# Fitting a nanobody to a LytTR-type domain

An exposed strand beside a helix poses a mixed chemical problem: a binder must satisfy backbone hydrogen-bonding groups while fitting among both charged and hydrophobic side chains. Here the site belongs to an HTH LytTR-type domain-containing protein from Spirosomataceae, and the binder is a nanobody. All structures and binding effects described here are computed, not measured.

Target sequence: MHKLRKNEPNEIIYLKADSNYTIFEFTNGEKDISGFTLKHHQEKPELKGFLRVNRAYLLNPKYIDRIIKQDSTFDIRLSDGTKTKVSRRRLQTIIPRAEKYSLFG

Starting nanobody: QVQLQESGGGLVQAGGSLRLSCAVSGITFSAADMYWYRQAPGKQRELVAIIKVDGSTDYADSAKGRFTISRDNTKNTVYLQMDNLKPEDTAVYYCNAFVKIIEYWGQGTQVTVSS

Backbone model:
Amino acid sequence: MHKLRKNEPNEIIYLKADSNYTIFEFTNGEKDISGFTLKHHQEKPELKGFLRVNRAYLLNPKYIDRIIKQDSTFDIRLSDGTKTKVSRRRLQTIIPRAEKYSLFG
Amino acid sequence: QVQLQESGGGLVQAGGSLRLSCAVSGITFSAADMYWYRQAPGKQRELVAIIKVDGSTDYADSAKGRFTISRDNTKNTVYLQMDNLKPEDTAVYYCNAFVKIIEYWGQGTQVTVSS
Repeated sequence: MHKLRKNEPNEIIYLKADSNYTIFEFTNGEKDISGFTLKHHQEKPELKGFLRVNRAYLLNPKYIDRIIKQDSTFDIRLSDGTKTKVSRRRLQTIIPRAEKYSLFG
Repeated sequence: QVQLQESGGGLVQAGGSLRLSCAVSGITFSAADMYWYRQAPGKQRELVAIIKVDGSTDYADSAKGRFTISRDNTKNTVYLQMDNLKPEDTAVYYCNAFVKIIEYWGQGTQVTVSS
């Protein structure tokens, strides 16, 4: 189990499901690996406010740079340049939370 | 549904002029920052011009003095006036809007400048 350090949630850009593991991506470029599922981490109080955007990604809304609409699809771009797809249905929840933390809001 | 529809592209001789338009629907146009980008074959898409909600503008170095971005909030339209066109301006030109954390793209219009 990955043990969160003090103030570490502010340093996390996203968590990603990868086969049997969850990968943490940090603002400083570091990664950590956890043997627990993305759902397990999503339920932790320390990660309250993180947004599940699809089966593979749990995002820190603080690091959502923008949402990109292209044709009939939507992508979320994070501050590190990472993009991941999001359903239109989930956007209704995501947009208000991302705006709360966004400098562009 | 949101639509950004570019028009005004085409074939033009070097030294000529074109005016591109981008008609926008499905968003609050007066709250959108508007952008023109272009992409030449085999090259990365690059910013050409910006016009913000407050009317302020900015230009890429390659466009300064030759291109003018403007907007008409009553027609929900942004324009790019391109003067003294050069063959290196040949590209697909894209309209882009940014509002409420969401970035929207048009489909592009081809500009071809012959020597």

Numbering is sequential along each chain and follows no antibody scheme. At the start, the binder's CDR3 loop runs along the target strand, making backbone hydrogen bonds to target I67 and K69. Each mutant is made from, and compared with, the best design so far.

1. E103N replaces a CDR3 glutamate that forms a salt bridge with target R66, rests against R66 and I68, and bonds to the backbone of I67 and K69. The mutant comes out far behind in the prediction. It cannot be placed reliably on the target, plausibly because the shorter, neutral asparagine gives up the charge pair.

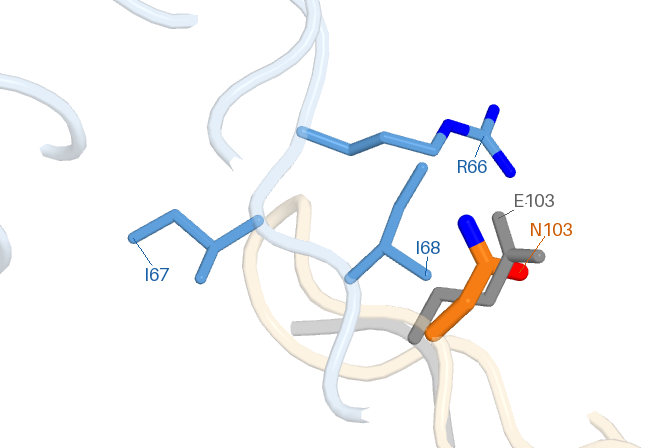
Close-up of E103N on the earlier pose, with the old side chain gray, the new one orange, and target R66, I67 and I68 blue. Dashes in these pictures mark polar contacts in a single prediction; the text counts only contacts that most of the models share.

2. D33R and F98L come together. Binder D33, in CDR1, has no steady target contact, while F98, in CDR3, lies against target R66 and F104. The pair comes out ahead in the prediction and is carried forward. Binder R33 also lacks a steady contact, and L98 keeps only target R66. Elsewhere, binder K100 meets target F104, binder W105 gains a backbone bond to target K69, and binder E103 loses its packing against target R66. Strand pairing may improve, but neither mutation can be credited alone.

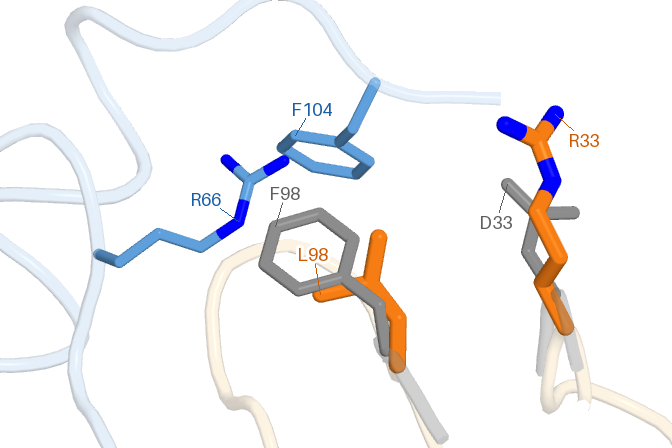
Close-up of F98L and D33R, with target R66 and F104.

3. I101L alters a CDR3 isoleucine that bonds to the backbone of target I67 and nestles against I67, A98 and E99, between strand and helix. The prediction puts this mutant far behind. No dependable pose emerges, suggesting that even moving a side-chain branch can upset the fit of this version of the loop.

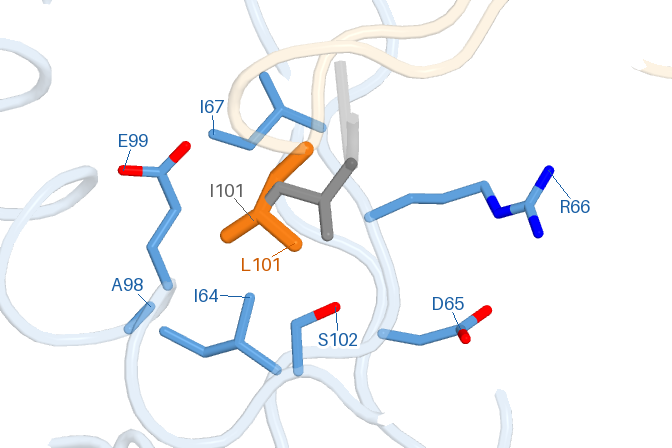
Close-up of I101L, with target residues including I67, A98 and E99.

4. Y104V exchanges a CDR3 tyrosine that leans on target K69 for valine. It comes out ahead in the prediction and is kept. Valine still touches K69, and binder V2, in the framework, gains a backbone hydrogen bond to that lysine. The ring appears dispensable, and valine's preference for extended backbone may suit a segment that pairs with a strand.

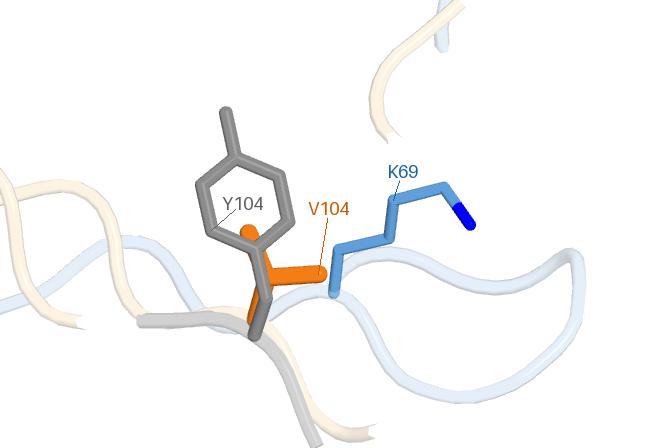
Close-up of Y104V, with target K69.

5. K100N and I101R change neighbors in CDR3. Binder K100 now rests on target E99, and I101 against target I67, A98 and E99. Together they come out far behind in the prediction. The pose shifts, with binder N100 only grazing target S102 and L103. The arginine keeps the backbone bond to target I67, hydrogen-bonds to the backbone of I64 and S102, and touches D65, S102 and G105, while binder I102 loses target I95. New polar contacts apparently fail to repay lost hydrophobic packing, though either mutation could be responsible.

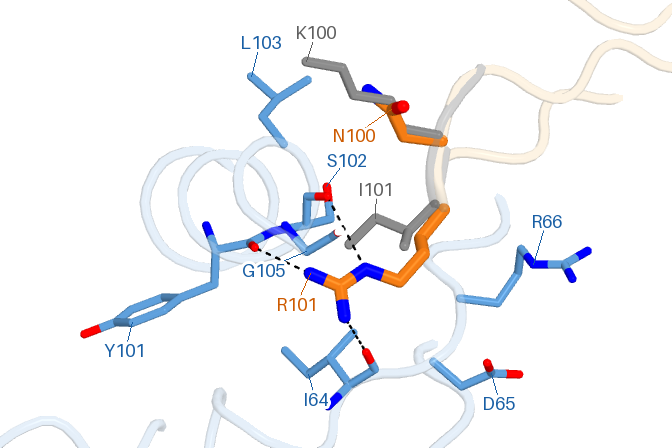
Close-up of I101R and K100N, with the old binder laid onto the new pose and target residues including I64, D65, S102 and L103.

6. I101L returns, now alongside binder V104, replacing the isoleucine that contacts target I67, A98 and E99. The mutant comes out behind in the prediction. Leucine keeps the backbone bond to target I67 but no longer packs against it, touching helix residues A98, E99 and S102. Its shape may fill the strand side of this space less well.

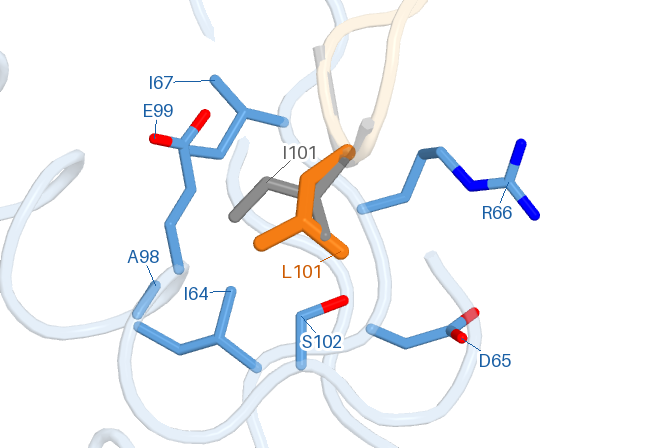
Close-up of I101L, with target residues including I67, A98, E99 and S102.

7. I101Y puts an aromatic ring in place of the same isoleucine, among target I67, A98 and E99. In the prediction it lands far behind. There is no trustworthy pose to inspect, but tyrosine may be too bulky for the space between strand and helix.

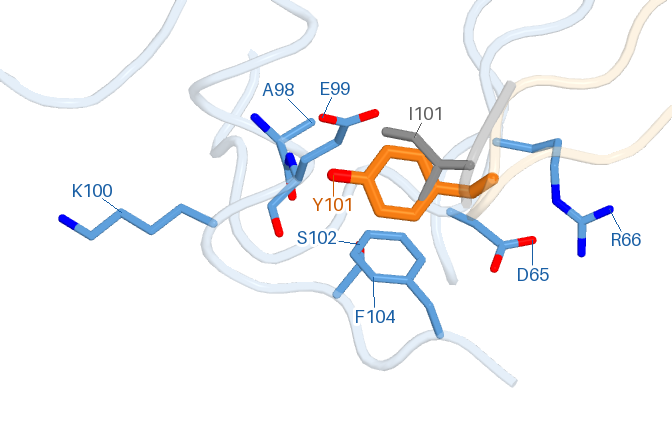
Close-up of I101Y on the earlier pose, with target residues including R66, A98, E99 and S102.

8. K100G removes the CDR3 lysine side chain that lies against target E99. This mutant comes out ahead in the prediction and becomes the best design so far. Glycine only brushes target S102 and L103, but contacts change around it. Binder T28, in CDR1, gains a backbone hydrogen bond to target E99, and binder V2 trades its bond to target K69 for packing against K69 and F74. Binder I101 leaves target A98 and E99. Glycine's small size and backbone freedom may let the loop resettle and CDR1 approach the helix.

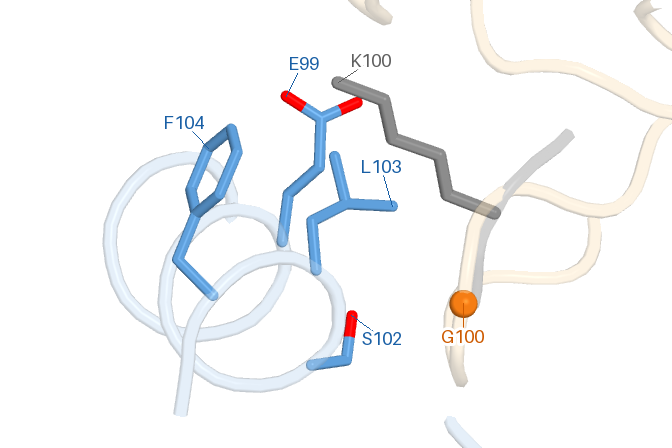
Close-up of K100G, with target E99, S102, L103 and F104.

9. I101L is now made beside binder G100. Here the isoleucine touches target I64, D65, I67 and S102, with backbone hydrogen bonds to I67 and S102. The mutant comes out about level in the prediction, and isoleucine stays. Leucine contacts target I64, I67, A98, Y101 and L103 and bonds to the backbone of I67 and A98. However, binder A31 and V99 lose target L103, and binder I102 loses target E99. Gains and losses seem to cancel, so the predicted cost of a mutation depends on its surroundings.

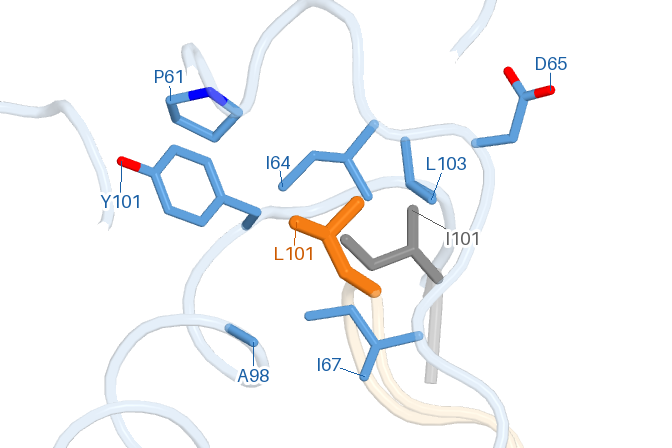
Close-up of I101L, with target residues including I64, I67, A98, Y101 and L103.

10. I102A shortens a CDR3 isoleucine that sits against target I67 and E99. The prediction leaves it far behind. No reliable pose is found, and a likely reason is that a methyl group offers too little hydrophobic surface here.

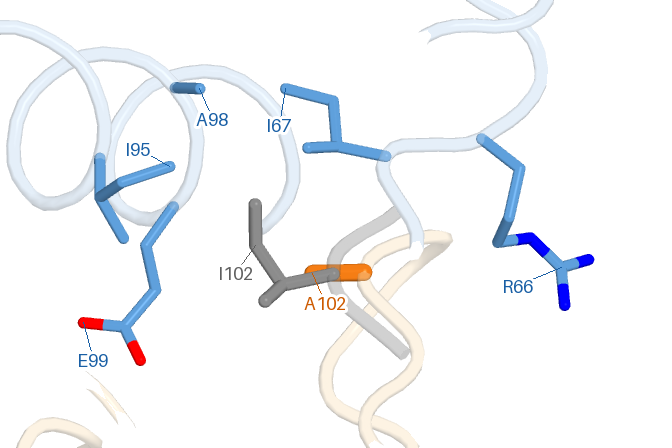
Close-up of I102A on the earlier pose, with target residues including I67, I95 and E99.

11. I101P puts proline where isoleucine contacts target I64, D65, I67 and S102. It comes out behind in the prediction. The backbone bond to target I67 survives, but the side-chain packing and the bond to S102 disappear, and binder A31 and V99 lose target L103. Proline's compact, rigid ring probably cannot cover the same surface.

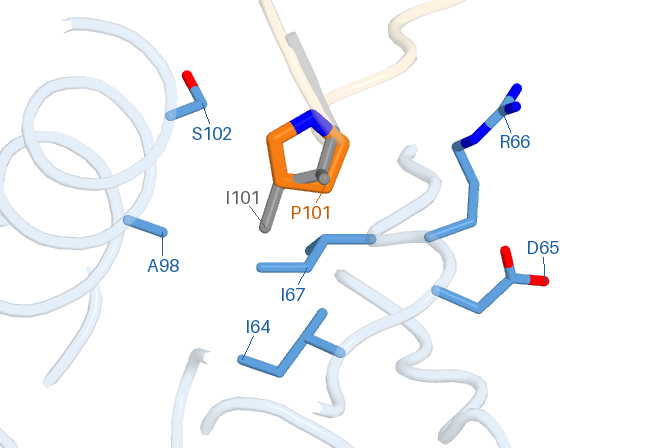
Close-up of I101P, with target residues including I64, D65, I67 and S102.

12. I102V trims a carbon from the isoleucine touching target I67 and E99. The two designs come out roughly even in the prediction, and the mutation is not kept. Valine contacts target A98 and E99. Binder I101 gains packing against target A98 and Y101 and a backbone bond to A98, but stops packing against S102, while binder A31 and V99 lose target L103. Unlike alanine, valine seems large enough for the interface to adjust around it.

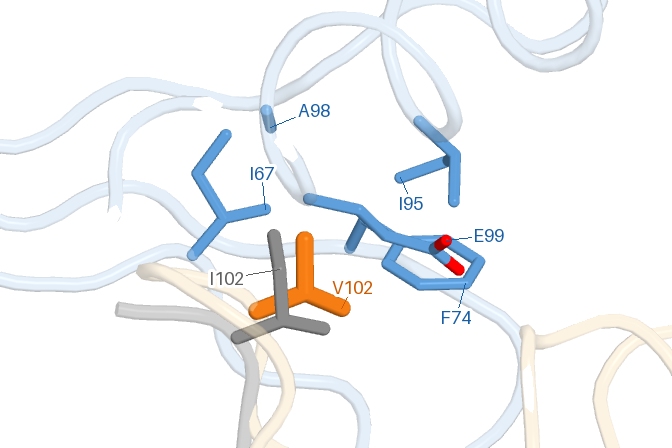
Close-up of I102V, with target I67, F74, I95, A98 and E99.

13. E103V replaces the glutamate that pairs with target R66 and lies across I68. This mutant falls far behind in the prediction. As with asparagine, no convincing pose results. Valine suits strands, but that apparently cannot make up for the missing negative charge.

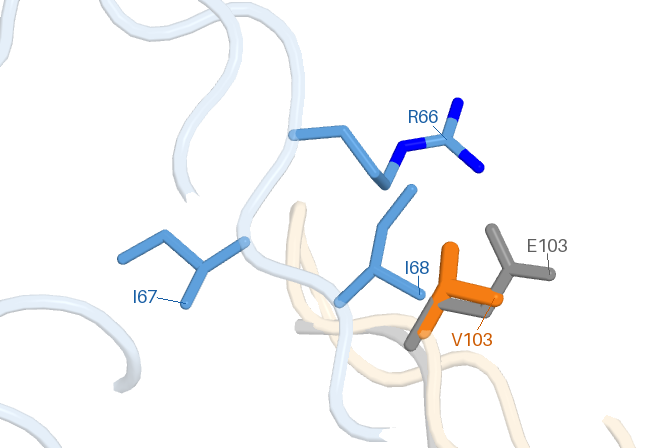
Close-up of E103V on the earlier pose, with target R66, I67 and I68.

14. I27R changes a CDR1 isoleucine that only skims target E99. It comes out far behind in the prediction. Arginine finds no steady partner, binder V2 loses target K69 and F74, and binder T28 loses its backbone bond to target E99. The isoleucine's own slight contact does not explain this; it may instead support the shape of CDR1.

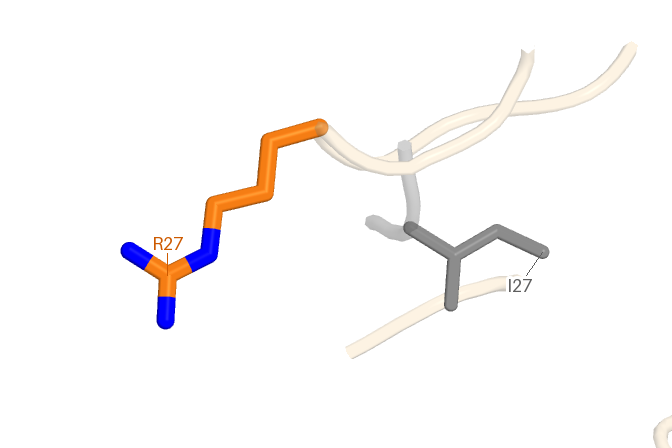
Close-up of I27R, with the old binder laid onto the new pose.

15. E103D keeps the charge but shortens the side chain that meets target R66 and I68. The prediction places it behind. Aspartate retains the salt bridge, packing and backbone bonds. Elsewhere, binder V2 gains a backbone bond to target K69, and binder I101 trades packing against target S102 for packing and a backbone bond with A98. Binder A31 and V99 lose target L103. Holding the salt bridge with a shorter reach may pull other contacts out of place.

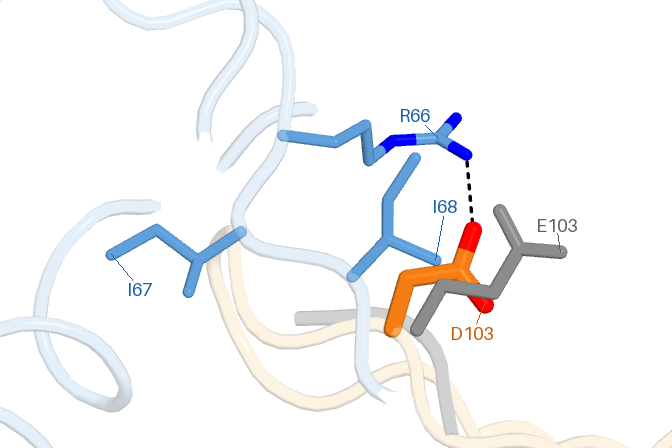
Close-up of E103D, with target R66, I67 and I68.

16. G100E adds an acidic side chain where glycine lightly touches target S102 and L103. The mutant comes out far behind in the prediction. Glutamate makes no lasting contact, binder V2 loses target K69 and F74, and binder T28 loses its backbone bond to target E99. Those contacts arrived with glycine, which supports a need for room or flexibility here. Repulsion from target E99 may add to the cost.

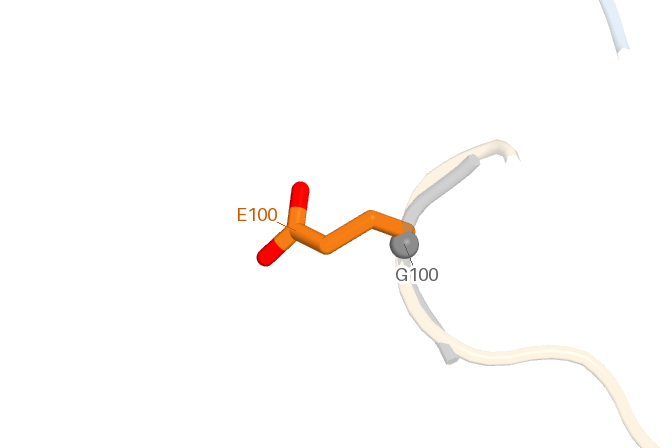
Close-up of G100E, with the old binder laid onto the new pose.

17. T28V swaps a hydroxyl for a methyl on the CDR1 threonine, which makes both side-chain and backbone hydrogen bonds to target E99. In the prediction it ends up far behind. Valine has no steady target contact, binder V2 loses target K69 and F74, and binder A31 loses target L103. Because the two side chains are similar in shape, the hydroxyl is probably what holds CDR1 to the helix.

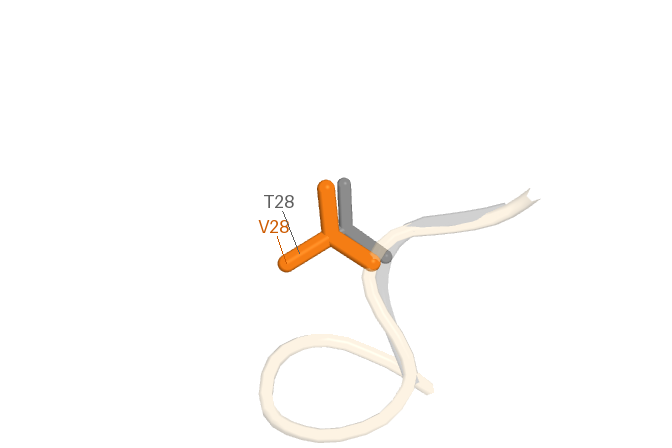
Close-up of T28V, with the old binder laid onto the new pose.

The best design overall is mutant 8, carrying D33R, F98L, K100G and Y104V. It comes out far ahead of the starting nanobody in the prediction, and its interface is modelled with confidence.

Final nanobody: QVQLQESGGGLVQAGGSLRLSCAVSGITFSAARMYWYRQAPGKQRELVAIIKVDGSTDYADSAKGRFTISRDNTKNTVYLQMDNLKPEDTAVYYCNALVGIIEVWGQGTQVTVSS

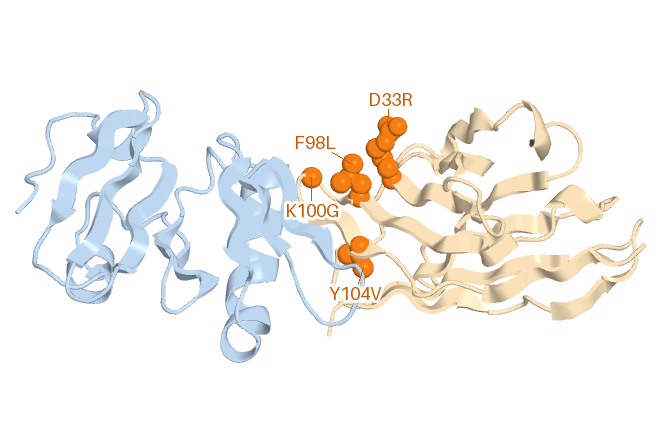
The whole final complex, with the target pale blue, the binder pale orange, and side chains that differ from the start as orange spheres.

Against this target, the predictions favor a binder whose positions 101, 103 and 105 pair with the backbone of target I67 and K69. Binder position 103 needs a negative charge facing target R66, with glutamate preferred to aspartate. Positions 101 and 102 call for medium-sized aliphatic side chains: isoleucine suits both, and with glycine at 100, either leucine at 101 or valine at 102 does about as well. Valine is preferred to tyrosine at binder 104, while R33 and L98 are supported only as a pair.

On the helix side, the predictions favor glycine at binder 100, a threonine at 28 that bonds to target E99, and isoleucine retained at 27. They argue against a neutral residue at 103, tyrosine or proline at 101, alanine at 102, glutamate at 100, arginine at 27, loss of the hydroxyl at 28, and the combination of K100N with I101R.